The target is the peptidase C-terminal archaeal/bacterial domain-containing protein of Brevibacillus formosus.

Target sequence: MFKNMLRNVLCASAVISALTFGSQAAFANDIVQNQEKQSSAGGQIQAIKNQKDSVKPLYDYIWFRCTGLTNAHGWQTTFYNAKLTVNFTRTVTLQVNQTGNSPDVEYIIFKENGSTGGPTYLQARGSGPFLRQFVLEPGTYFVQYINYSKEPVDIYGTLS

Starting minibinder: MSPYLKALMVVIKHQFQGVGPEEEKVAREVFSKLDLEGKRNILKFIEFKESRLEERGMGSEMVRNHLKAIRKLKKIAEEVIEEAQ

In silico complex, binder last:
């Protein structure tokens, strides 16, 4: 039994708000301005302001991460820490990267106060990136996932 | 905390940890407090999880144990709905 060897599973999740990114964008502007002053004092312009002009999220999203997840740990959930609010019907993307020796992971999107109205799951066998899109109606959503394999998997995922 | 959120927490916790007589009493109490729409929605939540486990197949002891737990919760939700009608 792997119980004692696998107690080092570490999982985390959080929501990233579009309003939080707005505040981060204002903070990033302050950082870029400070770096330009420092650069004009004796350095070169850093690439940070090019990164600030990159893609910004249009909506809130959640992320989740687990290290060393096996079938002995059962279902993992973002229910307590990270929920996605969908304010109007739109396409939502579940994107995951999982690494392990033959992982067998199923990810399921649940609606907090009702049914999703259809199959909102992703079966991901093996290591690599996986992605699936769903049309979700307004509501609050969370993710559950399980590794059916005894072999540990490391997971990083987002729902946006 | 809303009654529906409490019901989701019960299903998420008890499906993973098994369902004995004490857990059945808690689930019945929590589900009974839902309005009829909430009762139907928690049943749909349980049925979706059951269908995913059934698709995995009965060859795994882990899947069989999770199915046993989820089916006990399903029966409770069905009884609570029937009593409310």
């Amino acid at each position: 039994m792997f119980k004692n060897m696998l107690r080092n599973v570490l999982c985390a999740s959080a929501v990233i708000s579009a309003l939080t990114f707005g505040s981060q964008a204002a903070f990033a502007n302050d950082i870029v301005q400070n770096q330009e002053k420092q650069s004009s004092a004796g350095g070169q312009i850093q690439a940070i302001k090019n990164q600030k002009d990159s893609v910004k999220p249009l909506y809130d999203y959640i992320w989740f991460r687990c290290t060393g997840l096996t079938n002995a740990h059962g279902w993992q959930t973002t229910f307590y820490n990270a929920k996605l609010t969908v304010n109007f019907t739109r396409t939502v993307t579940l994107q995951v990267n999982q690494t392990g020796n033959s992982p067998d992971v199923e990810y399921i999107i649940f609606k907090e106060n009702g049914s999703t109205g259809g199959p909102t799951y992703l079966q991901a066998r093996g290591s690599g990136p996986f992605l699936r899109q769903f049309v979700l109606e307004p509501g609050t959503y969370f993710v559950q996932y399980i590794n059916y394999s005894k072999e540990p998997v490391d997971i990083y995922g987002t729902l946006s | 905390m809303s009654p529906y959120l409490k019901a989701l927490m019960v299903v998420i916790k008890h499906q993973f940890q098994g369902v004995g007589p004490e857990e059945e009493k808690v689930a019945r109490e929590v589900f009974s407090k839902l309005d009829l729409e909430g009762k139907r929605n928690i049943l749909k939540f349980i049925e979706f999880k059951e269908s995913r486990l059934e698709e995995r197949g009965m060859g795994s002891e882990m899947v069989r144990n999770h199915l046993k737990a989820i089916r006990k919760l399903k029966k409770i939700a069905e009884e609570v709905i029937e009593e409310a009608q």

All structures and binding effects here are model predictions, and experiments might show otherwise.

## Tyr4→Gln + Lys44→Arg + Arg52→Lys

The binder's Tyr4, in helix 1, rests against target Glu112 and Asn113. In helix 3, Lys44 grazes target Ser115, while Arg52 forms a salt bridge with target Glu106 and lies against Ile108 and Tyr121. This mutant is predicted to perform far worse than the starting design. No reliable pose emerges, and although both charges are conserved, no single substitution can be blamed.

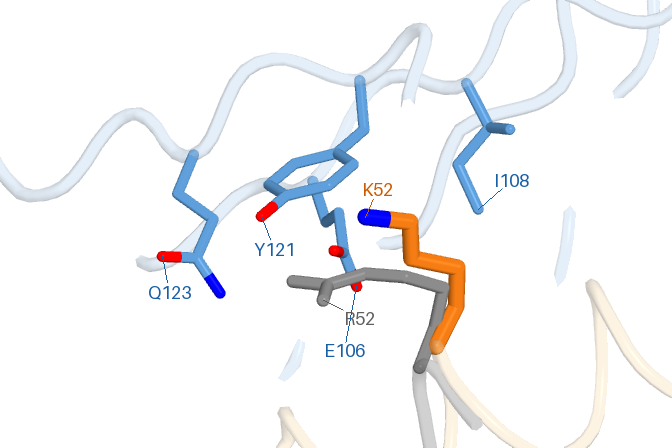
Arg52→Lys overlaid on the earlier pose near Glu106, Ile108 and Tyr121, with the old side chain gray, the new orange and target residues blue. Only one of the repeated predictions is pictured each time, with dashes for its possible hydrogen bonds; some don't hold up in repeat predictions, and the text doesn't count them.

## Tyr4→Leu

Tyr4, beside target Glu112 and Asn113, now changes alone. The binder bearing leucine is predicted to stick far less well than the starting design. Its placement is uncertain, but this polar loop may suit tyrosine's ring and hydroxyl better than an aliphatic branch.

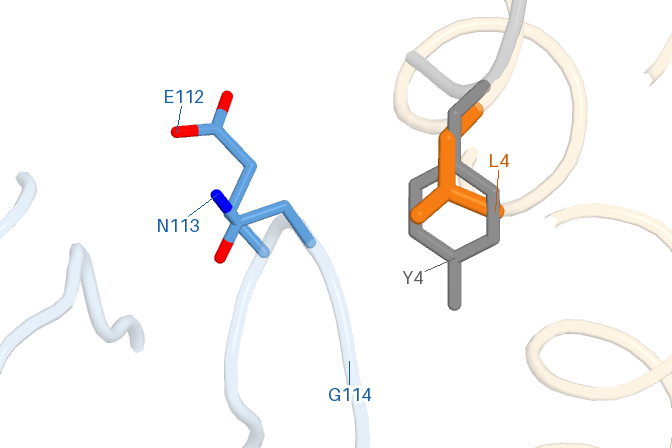
Tyr4→Leu overlaid on the earlier pose near target Glu112 and Asn113.

## Leu5→Met + Asn41→Gln + Arg56→Trp

Leu5 touches target Phe79 and Glu112, and Asn41 meets target Gly114. Arg56, in helix 3, pairs with target Asp104 and contacts Tyr148, close to the like-charged Arg125. In this model, the substitutions leave the binder far worse at binding. No dependable pose results; tryptophan's inability to form the salt bridge is one possible cause.

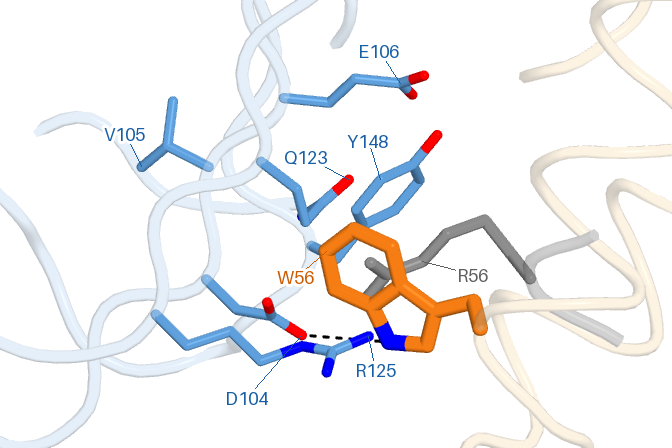
Arg56→Trp near target Asp104, Arg125 and Tyr148.

## Phe48→Met + Glu55→Gln

In helix 3, Phe48 lies against target Ile108, Phe110 and Tyr121, while Glu55 brushes Tyr121. With these substitutions, the binder is expected to track the starting design closely, and they are not kept. Met48 retains only Tyr121, and Gln55 has no lasting contact. The pose shifts, trading some contacts for others, including a possibly compensating hydrogen bond from binder Ser2 to the backbone of target Glu112.

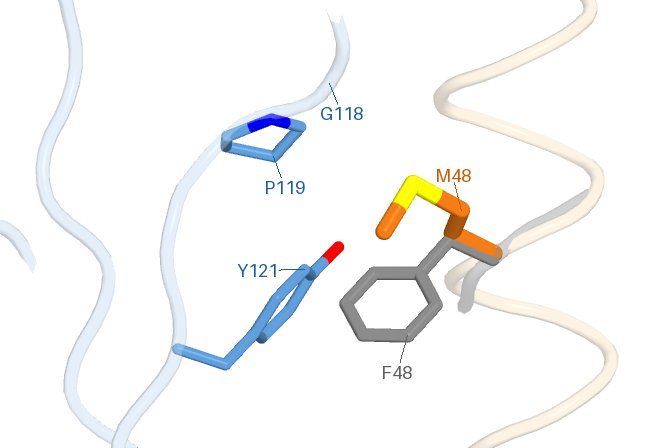
Phe48→Met near target Pro119 and Tyr121, with the old binder overlaid on the new pose.

## Arg52→Tyr + Arg56→Val

These arginines pair with target Glu106 and Asp104, respectively. The mutant's predicted performance is far below the starting design's. It has no convincing pose, plausibly because neutral side chains cannot balance those acids.

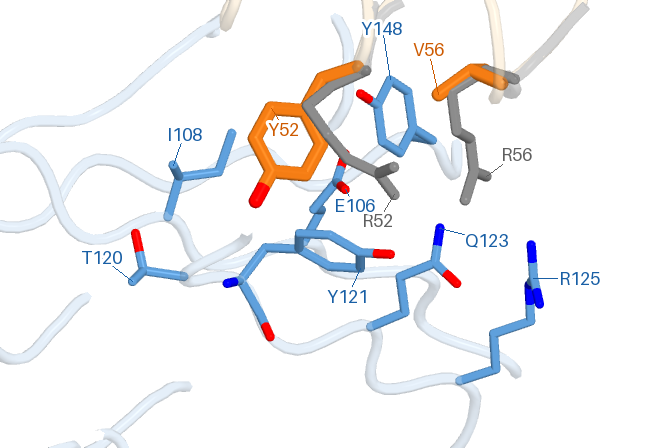
Arg52→Tyr + Arg56→Val overlaid on the earlier pose near target Glu106, Tyr121 and Tyr148.

## Tyr4→Phe + Lys49→Pro + Arg56→Lys

Tyr4 borders target Glu112, Arg56 pairs with target Asp104, and Lys49 touches target Phe110 and hydrogen-bonds to Gln144. This binder is predicted to hold on far less well than the starting design, and cannot be placed reliably. Proline could disrupt helix 3, though the lost hydroxyl or guanidinium may also matter.

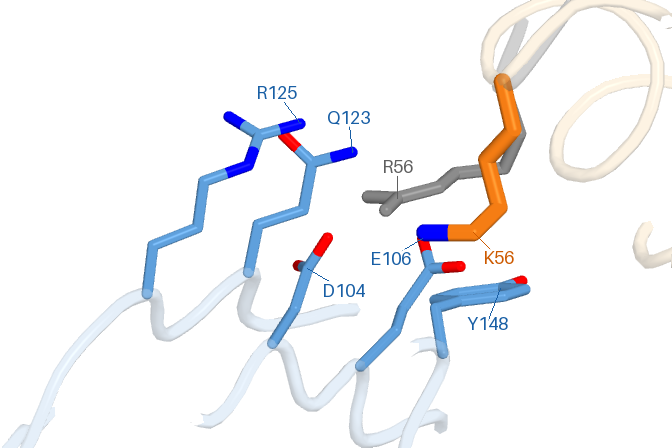
Arg56→Lys overlaid on the earlier pose near target Asp104 and Tyr148.

## Ile12→Tyr + Arg56→Ala + Met62→Arg

Ile12 sits against target Phe79 and Phe142, Arg56 bridges to target Asp104, and Met62, in helix 4, meets target Asn71 and Tyr148. Modelled binding is far worse than the starting design's, again without a trustworthy pose. Crowding by tyrosine, the missing salt bridge and a charge replacing methionine could each contribute.

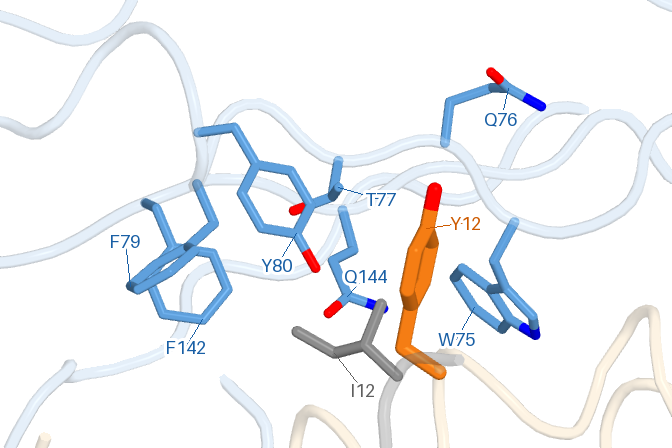
Ile12→Tyr near target Phe79 and Phe142.

## Met9→Lys + Ser60→Pro

Met9, in helix 1, contacts target Phe79 and Tyr80; Ser60, in a binder loop, has no persistent partner. With both substitutions, the binder is expected to outbind the starting design, and becomes the best design so far. Lys9 keeps the same neighbors and Pro60 gains none, so contacts do not explain the improvement. Lysine's charge may suit the aromatic rings, or proline may stiffen the loop.

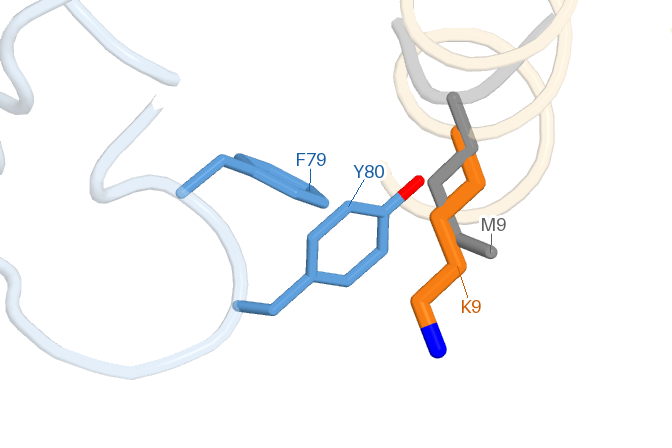
Met9→Lys beside target Phe79 and Tyr80.

## His66→Gln

His66, in helix 4, leans on target Trp75. The mutant is predicted to perform worse than the best design so far. Gln66 hydrogen-bonds to Trp75 and binder Phe16 reaches target Ala72, but binder Ile12 loses target Tyr80. In this setting, the new bond may not repay the lost packing.

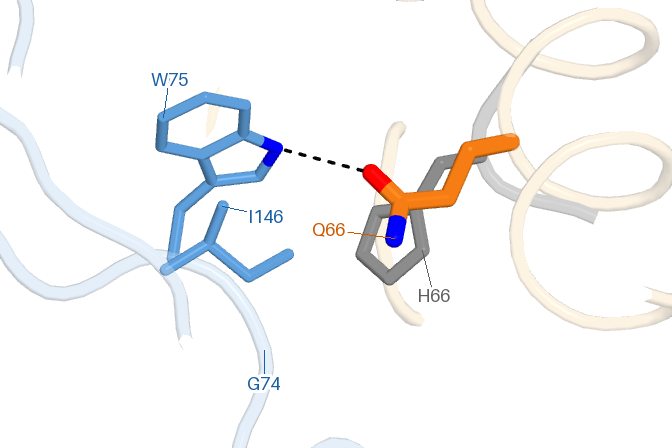
His66→Gln near target Gly74 and Trp75.

## Phe16→Leu + Met62→Ser

Phe16, in helix 1, now just skims target Trp75, while Met62 lies against target Asn71, Ile146 and Tyr148. This binder is predicted to stick far less well than the best design so far. Leu16 only brushes the target loop around Gly74, and Ser62 hydrogen-bonds to Asn71 but gives up the other partners. That lost packing may outweigh contacts gained by binder Leu8 and Ile12.

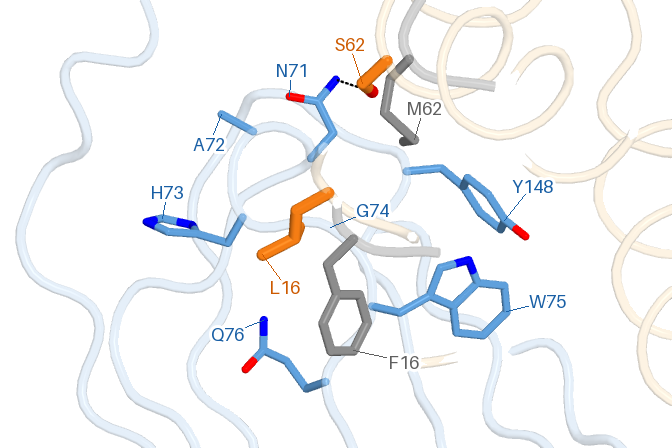
Phe16→Leu + Met62→Ser near target Asn71, Trp75 and Tyr148.

## Gln15→Glu + Met62→Ser

Gln15, in helix 1, lightly touches target Trp75 and Gln144; Met62 covers target Asn71, Ile146 and Tyr148. In this model, the pair leaves binding weaker than in the best design so far. Glu15 packs and hydrogen-bonds with Trp75, and Ser62 again bonds to Asn71, while binder Ile12 loses target Tyr80. Serine, shared with the previous mutant, is the likelier liability.

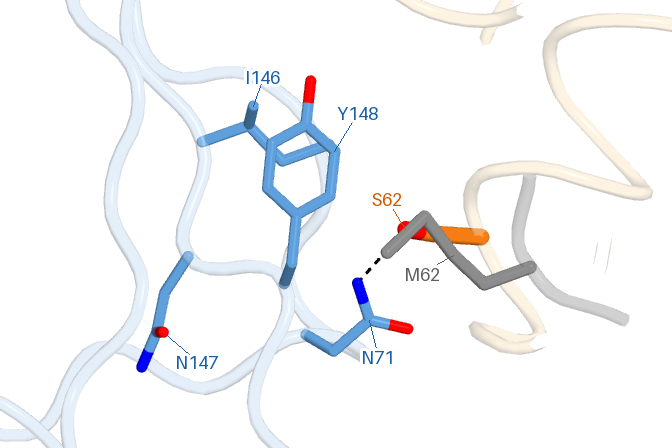
Met62→Ser near target Asn71, Ile146 and Tyr148.

## Gln15→Glu + Phe16→Leu + His66→Gln

All three residues border target Trp75, Gln15 and Phe16 only loosely. With this combination, the binder is expected to outbind the best design so far, and replaces it. Glu15 hydrogen-bonds to target Gln144, Leu16 settles against Gly74 and Trp75, and Gln66 hydrogen-bonds to Trp75. Each substitution appeared earlier in a losing mutant, Gln66 on its own, which suggests that they fit around the tryptophan jointly, perhaps helped by retaining Met62.

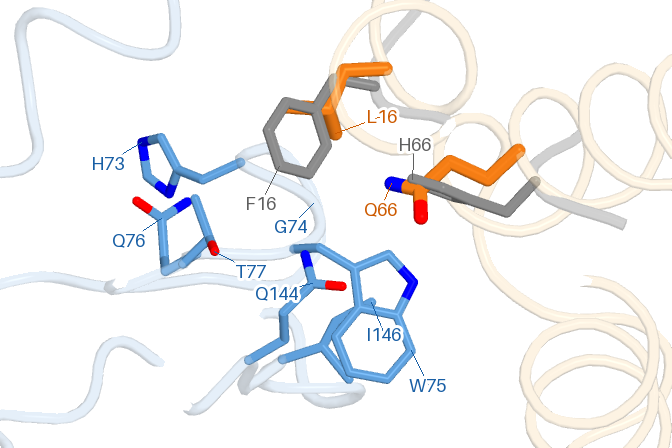
Phe16→Leu + His66→Gln around target Gly74 and Trp75.

## Leu16→Tyr + Phe45→Tyr + Met62→Leu

Leu16 contacts target Gly74 and Trp75, Phe45 in helix 3 meets target Phe110 and Phe142, and Met62 now touches target Ala72. The predicted performance falls far below the best design so far. Tyr16 keeps only Gly74, Tyr45 keeps only Phe110, and Leu62 moves to Asn71. Binder Ile12 also loses target Tyr80 and Phe142, suggesting a generally poorer fit against the aromatic surface.

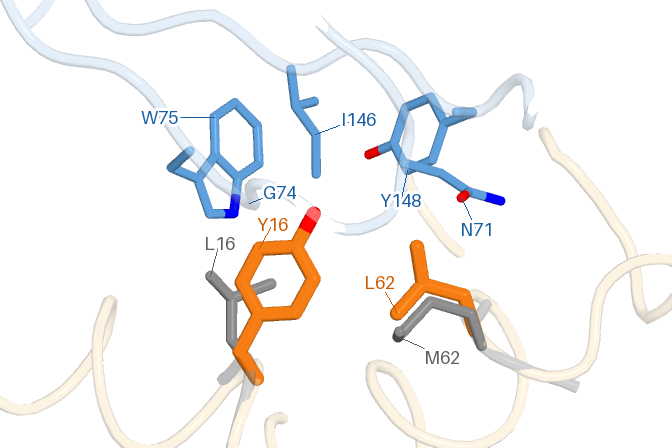
Leu16→Tyr + Met62→Leu near target Asn71, Gly74 and Trp75, with the old binder overlaid on the new pose.

## Arg52→Phe

Arg52 still pairs with target Glu106 and rests on Tyr121. The binder bearing phenylalanine is predicted to stick far less well than the best design so far, with no credible pose. This lone substitution shows that the position matters, probably because arginine combines charge, reach and a flat group that packs well.

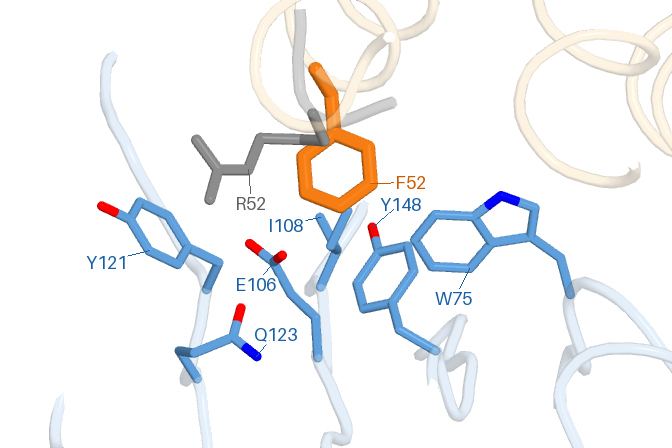
Arg52→Phe near target Glu106 and Tyr121.

## Leu5→Val

Leu5, in helix 1, now touches only target Glu112. In this model, valine leaves the binder better at binding than the best design so far, and is carried forward. Val5 contacts both Glu112 and Phe79, and binder Leu8 gains target Phe142. The shorter side chain may let the helix seat more snugly.

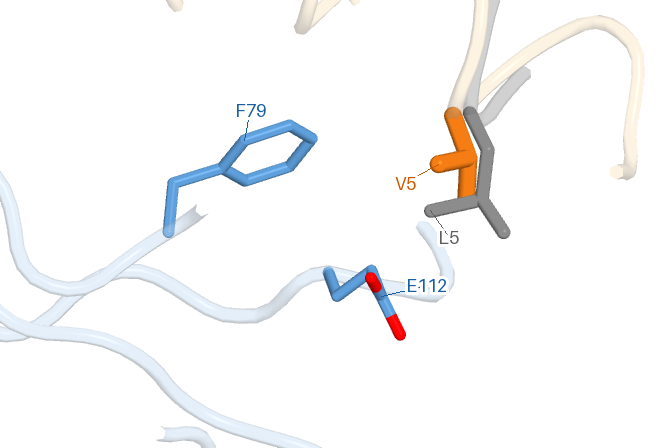
Leu5→Val beside target Phe79 and Glu112.

## Lys49→Phe + Leu53→Tyr + Gln66→Ile

Lys49 lies against target Trp75 and hydrogen-bonds to Gln144. Leu53, also in helix 3, grazes target Trp75, Ile146 and Tyr148, and Gln66 touches target Gly74. With these substitutions, the binder is expected to trail the best design so far by a wide margin. Its pose is unresolved; added bulk and lost polar groups are both plausible causes.

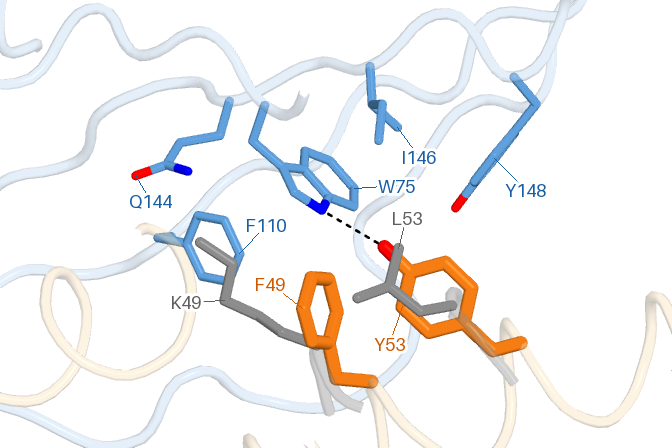
Lys49→Phe + Leu53→Tyr near target Trp75, Gln144 and Ile146.

## Phe45→Tyr

Phe45 sits against target Phe110 and Phe142. This mutant is predicted to perform worse than the best design so far. Tyr45 keeps Phe110 and hydrogen-bonds to Gln144 but loses Phe142, while binder Glu15 loses its Gln144 bond and Trp75 contact. The added hydroxyl may compete with Glu15 and unsettle the aromatic packing.

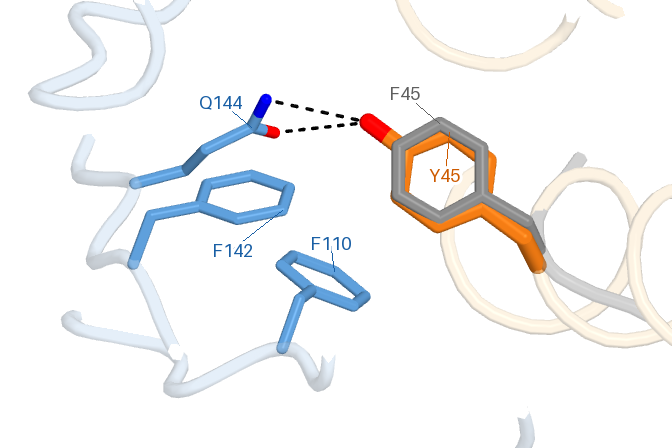
Phe45→Tyr near target Phe110, Phe142 and Gln144.

## What the target favors

The best design overall carries Leu5→Val + Met9→Lys + Gln15→Glu + Phe16→Leu + Ser60→Pro + His66→Gln and is predicted to bind far better than the starting design.

Final sequence: MSPYVKALKVVIKHELQGVGPEEEKVAREVFSKLDLEGKRNILKFIEFKESRLEERGMGPEMVRNQLKAIRKLKKIAEEVIEEAQ

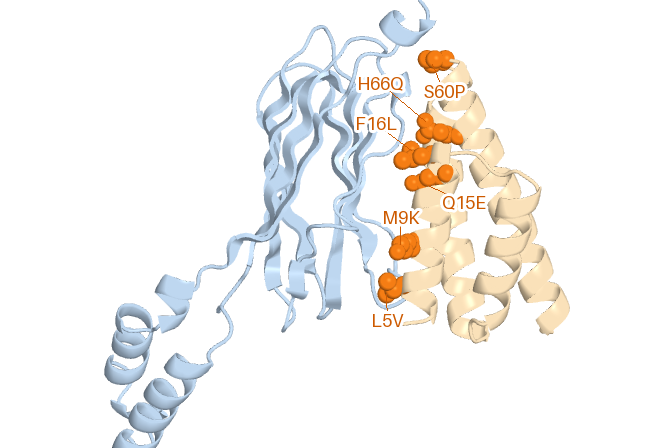
The final complex, with the target pale blue, the binder pale orange and side chains that differ from the start as orange spheres.

The predictions favor nonpolar binder residues over the target's aromatic surface: compact Val5, Leu8 and Ile12 around Phe79, and Phe45 against Phe110 and Phe142. Binder Phe48 covers target Ile108 and Tyr121, though a mutant containing methionine there holds level.

They also favor binder Tyr4 beside target Glu112, and arginines at 52 and 56 opposite target Glu106 and Asp104, although position 56 is never tested alone. Around target Trp75 and Gln144, the preferred binder set is Glu15, Leu16 and Gln66 together, with Lys49 retained and Met62 nearby. Lys9 and Pro60 likewise help as a pair.

The predictions discourage removing the salt bridges, replacing Tyr4 or Met62, and putting proline within helix 3. They also disfavor trading packing for a hydrogen bond, as binder Ser62 and Tyr45 do.